Engineer: The site on Protein ApaG sets strand backbone, aromatic rings and small hydrophobic side chains among charged groups, so a binder must suit polar and oily surfaces at once.

The target sequence is MYRAVTRQIEVLVEPEFLPERSSPEKQQFFWAYSITIVNGGPDSVQLKTRHWVITDGFGQQQEVRGEGVVGEQPVIGPGERYEYTSGVPLTTSSGFMTGSYQMVTEDGEAFDLAIPLFSLDSPDIRRTLN

The starting minibinder, 83 residues long, is ERIEIISASQRADADRLELDVLYRPRDERLAGPGGSEEILAAALEALRLEPDLDGRELEILHVEFRERSDDEARAVFDLRRRR

In silico complex, binder last:
Amino acid sequence: MYRAVTRQIEVLVEPEFLPERSSPEKQQFFWAYSITIVNGGPDSVQLKTRHWVITDGFGQQQEVRGEGVVGEQPVIGPGERYEYTSGVPLTTSSGFMTGSYQMVTEDGEAFDLAIPLFSLDSPDIRRTLN
Amino acid sequence: ERIEIISASQRADADRLELDVLYRPRDERLAGPGGSEEILAAALEALRLEPDLDGRELEILHVEFRERSDDEARAVFDLRRRR
Repeated sequence: MYRAVTRQIEVLVEPEFLPERSSPEKQQFFWAYSITIVNGGPDSVQLKTRHWVITDGFGQQQEVRGEGVVGEQPVIGPGERYEYTSGVPLTTSSGFMTGSYQMVTEDGEAFDLAIPLFSLDSPDIRRTLN
Repeated sequence: ERIEIISASQRADADRLELDVLYRPRDERLAGPGGSEEILAAALEALRLEPDLDGRELEILHVEFRERSDDEARAVFDLRRRR
């Protein structure tokens, strides 16, 4: 479980390697990760945009930017949470991700909500047998 | 198993393609990241896009999933076209 906090708003990330969607012999590795955003602050916030930075085991980076998450720009009220799941492929057996969401308060103030840096790790699934 | 595509739309910018898919998964795996390739294939077929025309030109960079209601789910794919 990885966690970051901005303005009393938590972002929780839990990655999981998916062996059935991975093929190490083809350099295909796939993770799911769950996202939970918990608004512990006194005001509602609205998620406007997402930004992901994905780094593989060779240090090569991809960026993903877009409006909303899962086609939505949710408004998260005090004490409420918003959850969704994501998937990410790498060509290496490990890597890491980070990013941010652009949020807007009820008063119209924009700020970045940090996504924690989290590792994408896989067990050693390559074996040599005789 | 069957995936019913309710709606699908695309947005392209340079070598990037975003697909926004509303669908009915018929089992739990298809409601999340484990079913991403099957869902992508169904969405591309529904949009009449040829995913393999030039030998696997579309690469998944990221995908997001959320159950929306009763038996509906939404997936947003961030893709890159290789040249």

What kind of evidence do we have?

Analyst: Every structure and every effect of an edit is inferred from computer predictions rather than measured. Each mutant is made from, and compared with, the best design so far.

Engineer: Binder loop residue Pro33 rests against target Ala32, Thr85, Ser86 and Gly87. Would changing proline 33 to lysine hurt the binder's grip?

Analyst: Yes, predicted binding weakens greatly. Lysine forms a salt bridge with target Glu16 and reaches Leu18, but leaves Ser86 and Gly87. The new charge pair probably cannot replace the fit of a compact, rigid ring.

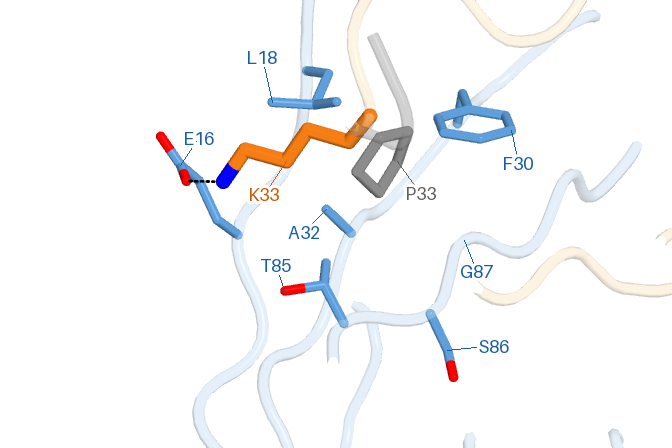
Proline 33 to lysine near target Glu16, Ala32 and Thr85, with the old side chain gray, the new one orange and target residues blue. Here and below, any dashes link polar atoms that lie close in one sampled model; a bond that most other predictions lack is treated as absent in the text.

Engineer: Binder Glu18, on strand 2, forms a salt bridge with target Arg50. Is the glutamate 18 to aspartate mutant worse at binding than the best design so far?

Analyst: Yes, it is predicted to be worse. Aspartate makes no lasting target contact. It keeps the charge but, one carbon shorter, apparently cannot reach the arginine.

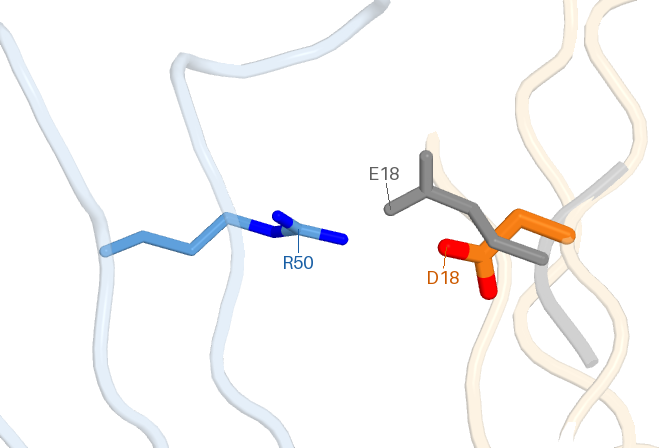
Glutamate 18 to aspartate beside target Arg50.

Engineer: On binder strand 3, Val63 pairs backbones with target Gly87, while Glu64 bridges to target Arg50, lies against Tyr84 and hydrogen-bonds to the Val70 backbone. With valine 63 to glutamine, glutamate 64 to histidine and glutamate 18 to aspartate, does the binder become less sticky?

Analyst: Yes, far less sticky in the prediction, with no reliable bound arrangement. The loss exceeds that from Asp18 alone, suggesting the strand edits add harm, perhaps by removing another partner for Arg50 or disturbing the pairing.

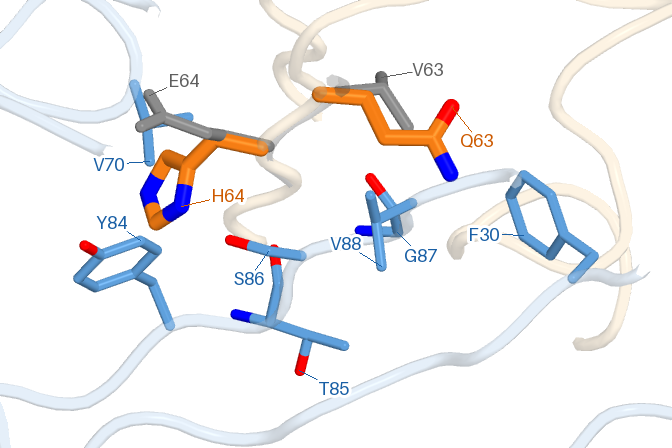
Glutamate 64 to histidine and valine 63 to glutamine, overlaid on the earlier pose near target Val70, Tyr84 and Gly87.

Engineer: Binder His62 hydrogen-bonds to target Tyr33 and nestles against it and Trp52. Would histidine 62 to arginine hurt the grip?

Analyst: Yes, modelled binding weakens sharply, and the binder's placement becomes uncertain. A small polar ring probably fits this aromatic patch better than a long cation, especially with target Arg50 nearby.

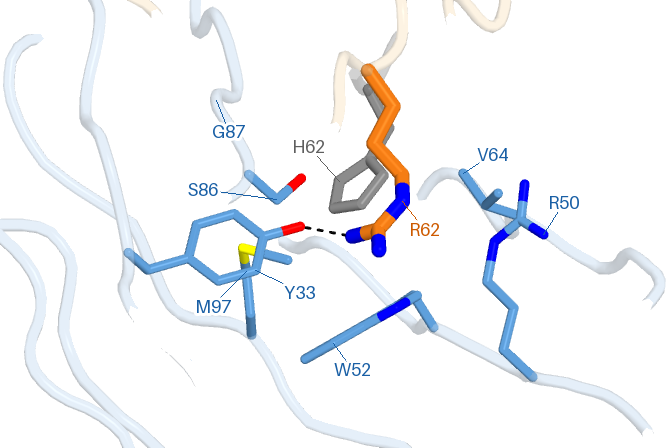
Histidine 62 to arginine among target Tyr33, Arg50 and Trp52.

Engineer: Binder Ile60, also on strand 3, leans on target Pro89. Is isoleucine 60 to leucine worse at binding?

Analyst: No, it is predicted to be better, and becomes the best design so far. Leu60 still meets Pro89, and binder Leu61 now contacts target Val64. Moving the side-chain branch away from the backbone may let this stretch settle more snugly.

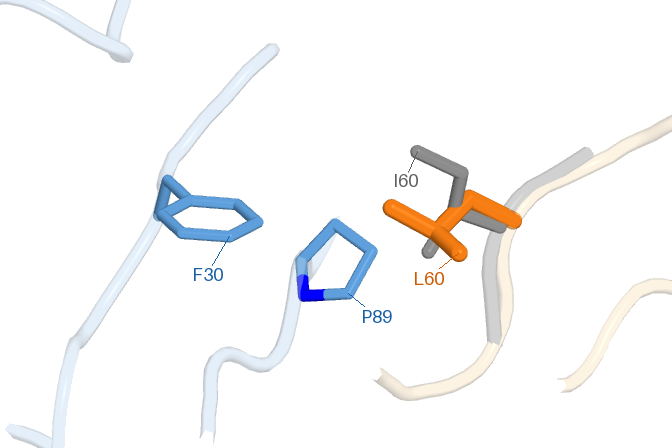
Isoleucine 60 to leucine beside target Phe30 and Pro89.

Engineer: Take that new leucine against target Pro89. With leucine 60 to valine, does the binder become less sticky?

Analyst: Yes, much less, by prediction. Valine still touches Pro89, so the contacts alone don't explain it. It branches close to the backbone like isoleucine and is smaller, suggesting that both shape and reach matter.

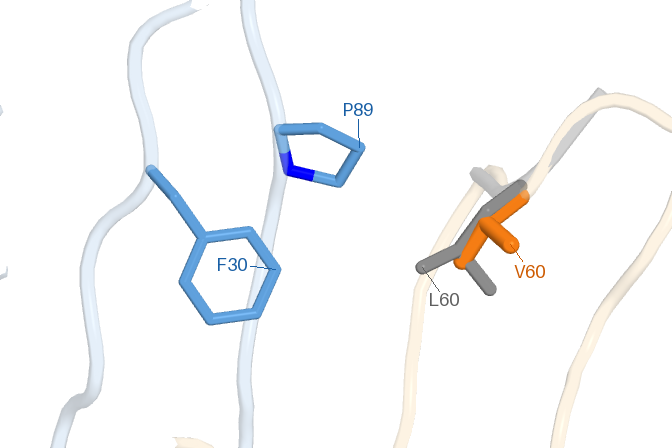
Leucine 60 to valine beside target Phe30 and Pro89.

Engineer: Binder loop residue Gly34 only grazes target Leu18, Glu20 and Arg21. Would glycine 34 to glutamate hurt the grip?

Analyst: No, predicted binding holds steady, and the edit is not kept. Glutamate lies against Leu18 and Glu20, but the added contact may be offset by repulsion from Glu20's negative charge.

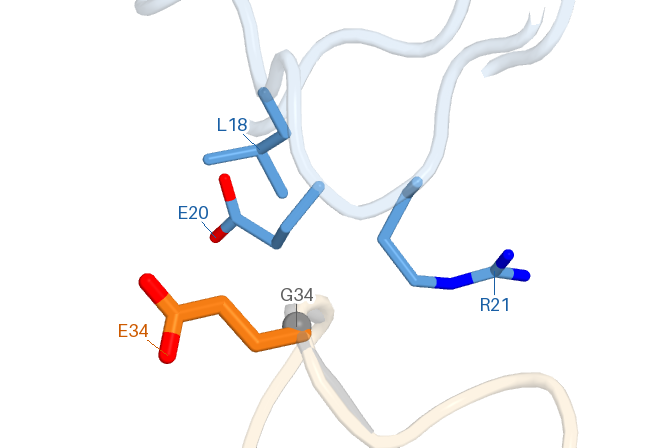
Glycine 34 to glutamate near target Leu18, Glu20 and Arg21.

Engineer: Binder Phe65 pairs backbones with target Thr85. Binder Arg66 covers target Val70, Tyr82 and Tyr84, bridges to Glu72 and hydrogen-bonds to the Glu83 backbone, and binder Arg80 hydrogen-bonds to target Gln62. Is a mutant with phenylalanine 65 to methionine, arginine 66 to methionine and arginine 80 to leucine worse at binding?

Analyst: No, it is computed to be equivalent, and is set aside. Met65 keeps the backbone pairing, and Met66 covers the same hydrophobic patch without the polar bonds. Leu80 hardly reaches Gln62, which binder Arg16 picks up. Packing may therefore matter more than charge at 66.

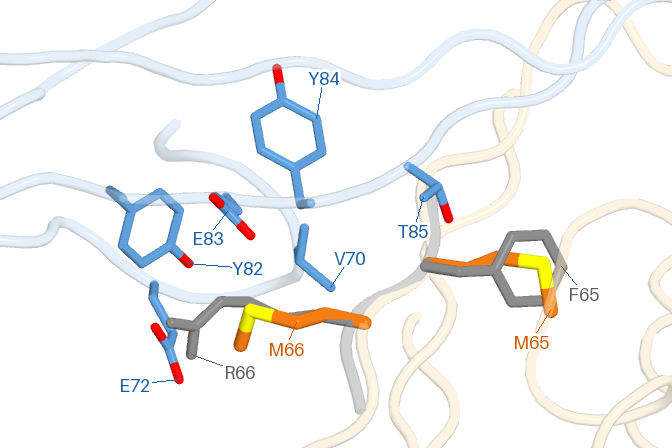
Arginine 66 to methionine and phenylalanine 65 to methionine near target Val70, Tyr82, Tyr84 and Thr85.

Engineer: Binder Leu61 sits against target Val64. With leucine 61 to alanine, does the binder become less sticky?

Analyst: Yes, far less in the model, which finds no dependable pose. A lone methyl group probably cannot cover the valine, and may also support the binder's own fold less well.

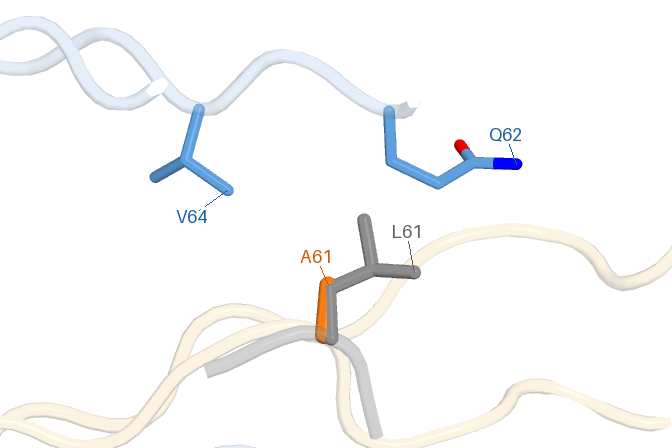
Leucine 61 to alanine, overlaid on the earlier pose near target Gln62 and Val64.

Engineer: Binder Gly34 skims the target loop around Glu20. In the binder's first helix, Glu37 packs and forms a salt bridge with target Arg21, while Ile39 has no regular target contact. Would glycine 34 to glutamate, glutamate 37 to aspartate and isoleucine 39 to valine hurt the grip?

Analyst: No, they are predicted to improve it, and all carry forward in the best design so far. Glu34 touches target Leu18, still near Glu20's like charge; Asp37 keeps its hold on Arg21; Val39 stays off the interface. The shorter acid might draw the helix closer, but since Glu34 alone was neutral and the others are never isolated, no single edit earns the credit.

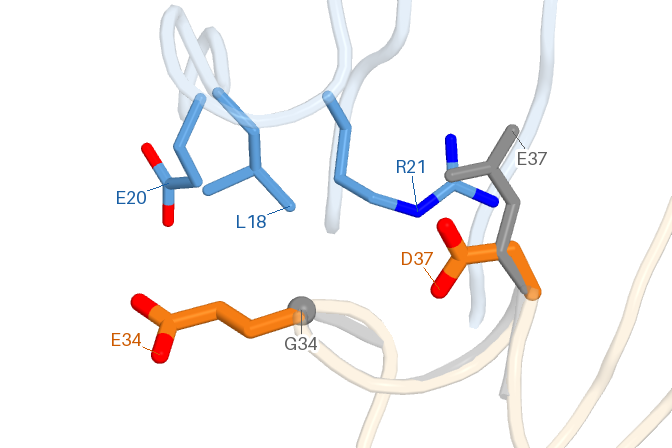
Glycine 34 to glutamate and glutamate 37 to aspartate near target Leu18, Glu20 and Arg21.

Engineer: Binder Ala14 makes no stable target contact, while binder Asp20 and Arg68 just brush target Gly71 and Glu72, respectively. Is a mutant with alanine 14 to proline, aspartate 20 to arginine and arginine 68 to glutamate worse at binding?

Analyst: No, it is predicted to be equivalent, and is not adopted. Pro14 stays clear, Arg20 meets Gly71 and hydrogen-bonds to the target's Glu67 backbone, and Glu68 sits near Glu72's like charge. Binder Arg74 shifts from target Val70 and Gly71 to Glu72. Gains and losses may cancel.

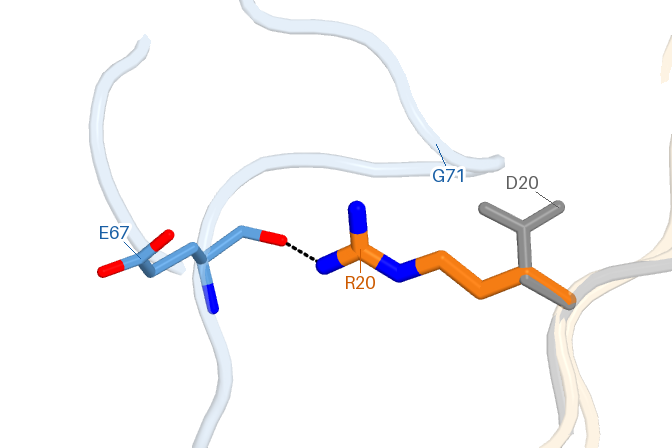
Aspartate 20 to arginine near target Glu67 and Gly71.

Engineer: The binder's own Glu72, on strand 4, has no lasting target contact. With glutamate 72 to valine, plus alanine 14 to proline and arginine 68 to glutamate again, does the binder become less sticky?

Analyst: Yes, much less, as computed. Pro14 and Val72 stay off the target, and Glu68 again approaches target Glu72. That repulsion was tolerated before, so the contacts leave the loss unexplained. Either Val72 or the absence of Arg20 could be responsible.

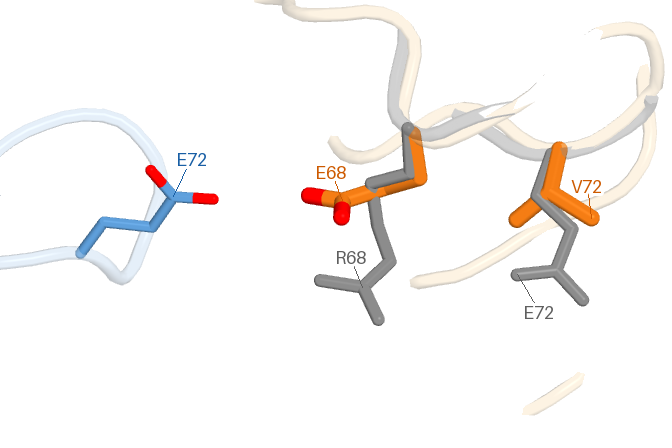
Arginine 68 to glutamate and glutamate 72 to valine near target Glu72.

Engineer: Binder Arg80, on strand 4, hydrogen-bonds to target Gln62. Would arginine 80 to tyrosine hurt the grip?

Analyst: No, binding is expected to hold steady, and arginine stays. Tyrosine makes no persistent contact, but binder Arg16 again bonds to Gln62, which may make Arg80 replaceable.

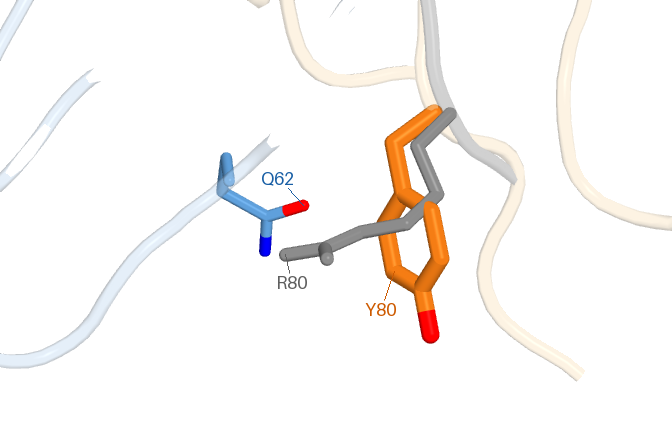
Arginine 80 to tyrosine beside target Gln62.

Engineer: Binder Asp20 and Arg68 lie at the fringe, by target Gly71 and Glu72, and binder loop residue Arg48 has no steady partner on the target. Is a mutant with aspartate 20 to arginine, arginine 48 to glycine and arginine 68 to glutamate worse at binding?

Analyst: No, the prediction is equivalent, so nothing carries forward. Arg20 only grazes target Glu67, Gly48 stays clear, and Glu68 nears target Glu72. Binder Arg74 shifts as before, and binder Glu64 gains target Val69. This rim seems to accept some rearrangement.

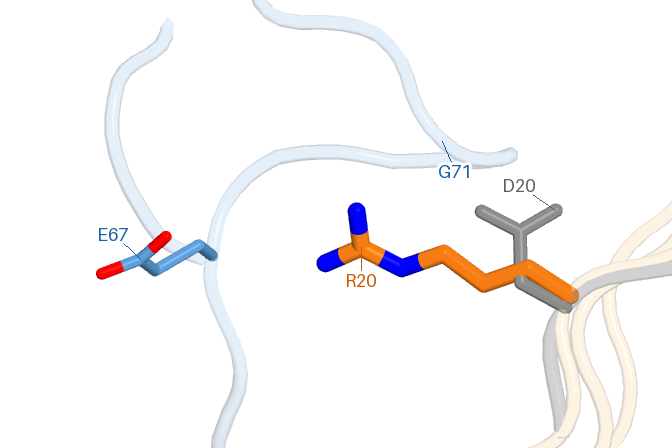
Aspartate 20 to arginine near target Glu67 and Gly71.

Engineer: Binder His62 sits on target Tyr33 and Trp52, binder Phe65 pairs with target Thr85, and binder Arg29 lacks a regular target contact. With arginine 29 to glutamine, histidine 62 to lysine and phenylalanine 65 to leucine, does the binder become less sticky?

Analyst: Yes, predicted binding falls steeply, leaving no trustworthy pose. Lys62 is a reasonable suspect, being a long cation like the earlier arginine, but the other edits cannot be cleared.

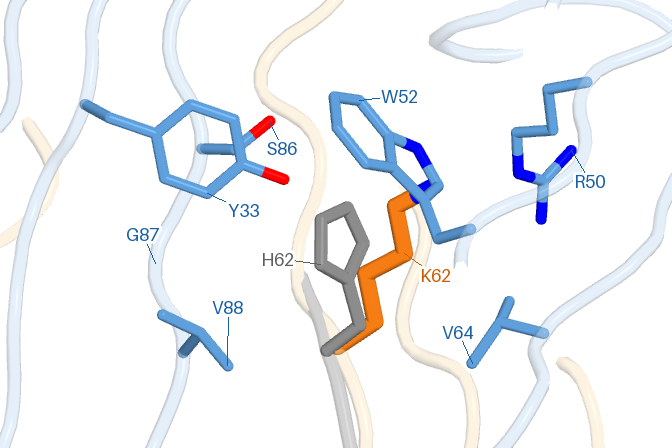
Histidine 62 to lysine, overlaid on the earlier pose among target Tyr33, Arg50 and Trp52.

Engineer: Binder Leu61 now rests on target Gln62 and Val64. Would leucine 61 to proline hurt the grip?

Analyst: Yes, severely in the prediction, and the bound arrangement becomes uncertain. Like alanine, proline lacks leucine's reach. It also has no backbone NH and may distort the strand that pairs with the target.

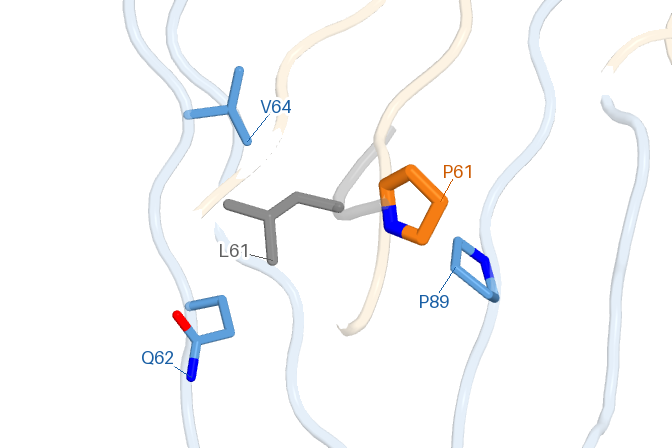
Leucine 61 to proline, overlaid on the earlier pose near target Gln62, Val64 and Pro89.

Engineer: Binder Pro33 still lies against target Ala32 and Thr85 through Gly87. Is proline 33 to tyrosine worse at binding?

Analyst: Yes, it is predicted to be far worse. Tyr33 reaches target Leu18 and forms a backbone hydrogen bond with Arg21, but leaves Ser86 and Gly87, as lysine did. Binder Glu34 and Asp37 also lose their packing on Leu18 and Arg21. A larger residue seems to displace this loop.

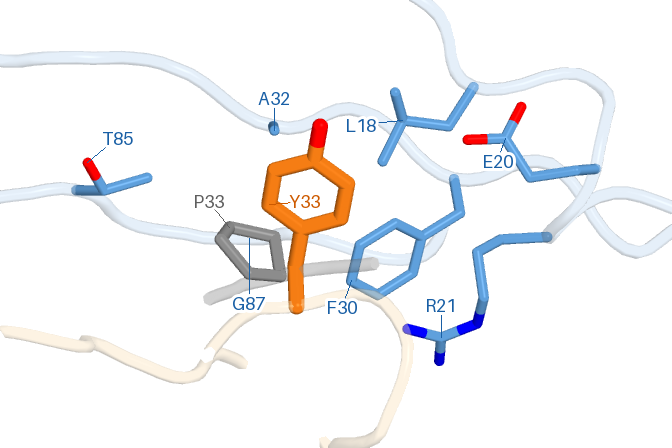
Proline 33 to tyrosine near target Leu18, Arg21, Ala32 and Thr85.

Engineer: Binder Leu60 meets target Pro89, binder Arg66 spans the patch around target Tyr82, and binder Arg80 bonds to target Gln62. With leucine 60 to glutamate, arginine 66 to lysine and arginine 80 to lysine, does the binder become less sticky?

Analyst: Yes, far less by prediction, with no convincing pose. Positions 66 and 80 have tolerated other replacements, so a charge against hydrophobic Pro89 is the likeliest cause, though it is not isolated.

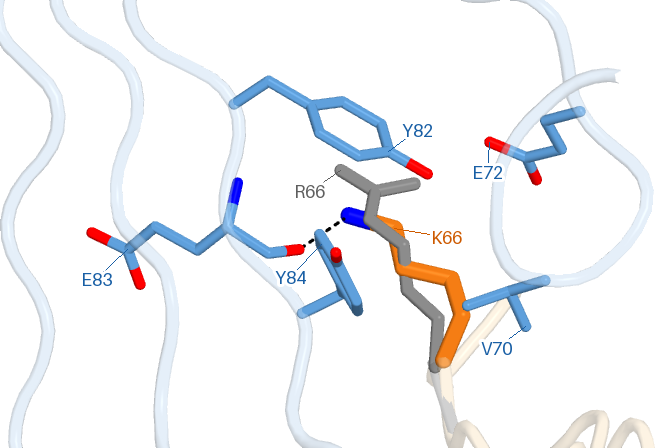
Arginine 66 to lysine near target Val70, Glu72, Tyr82 and Tyr84.

Engineer: Binder Glu34 touches target Leu18, binder Asp37 bridges to target Arg21, and binder His62 engages target Tyr33 and Trp52. Would glutamate 34 to aspartate, aspartate 37 to leucine and histidine 62 to tyrosine hurt the grip?

Analyst: Yes, modelled binding weakens greatly. Asp34 keeps similar contacts, while Leu37 touches Arg21 without a salt bridge. Tyr62 hydrogen-bonds to target Tyr33, Trp52 and Ser86, yet binder Leu61 loses target Val64 and binder Arg80 loses Gln62. Crowding by the larger ring, the missing charge pair, or both may outweigh the new bonds.

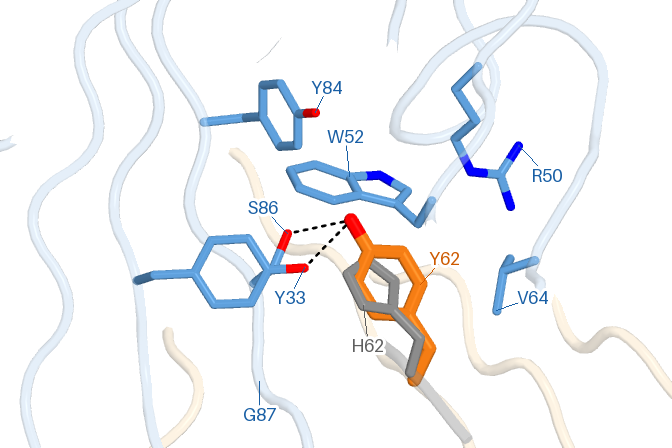
Histidine 62 to tyrosine among target Tyr33, Trp52, Val64 and Ser86.

Engineer: Which design is best overall?

Analyst: The one carrying isoleucine 60 to leucine, glycine 34 to glutamate, glutamate 37 to aspartate and isoleucine 39 to valine. Its predicted binding is far better than the start's, with a confidently modelled interface.

Its sequence is ERIEIISASQRADADRLELDVLYRPRDERLAGPEGSDEVLAAALEALRLEPDLDGRELELLHVEFRERSDDEARAVFDLRRRR

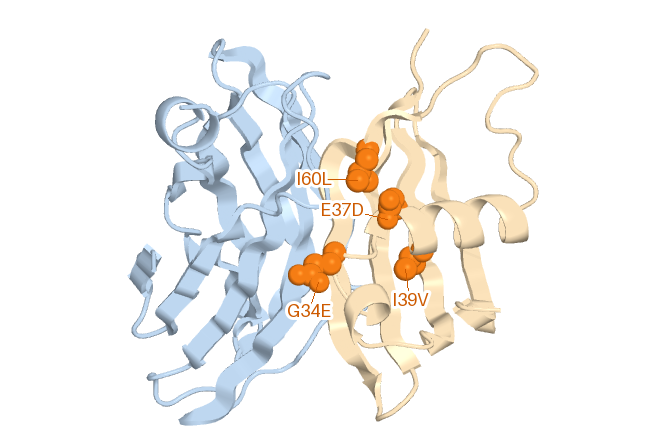
The final complex, with the target pale blue, the binder pale orange and side chains that differ from the start as orange spheres.

Engineer: What does this target want from a binder?

Analyst: The predictions favor a strand whose backbone, at binder positions 63 and 65, pairs with target Gly87 and Thr85. Along it they favor leucine at 60 against target Pro89, leucine at 61 against Val64, and histidine at 62 against Tyr33 and Trp52. Target Arg50 is met by binder Glu18, Glu64 and Asp78, with glutamate's length preferred at 18. Beside the strand, they favor a compact proline at 33 and probably an acid at 37 facing target Arg21. Position 66 seems to need a long side chain over target Val70, Tyr82 and Tyr84, charged or not, while 80 is permissive.

They disfavor shrinking either leucine, proline at 61, long cations at 62 and bulky residues at 33. Extra hydrogen bonds or salt bridges bring no predicted gain here when they come at the cost of that close fit.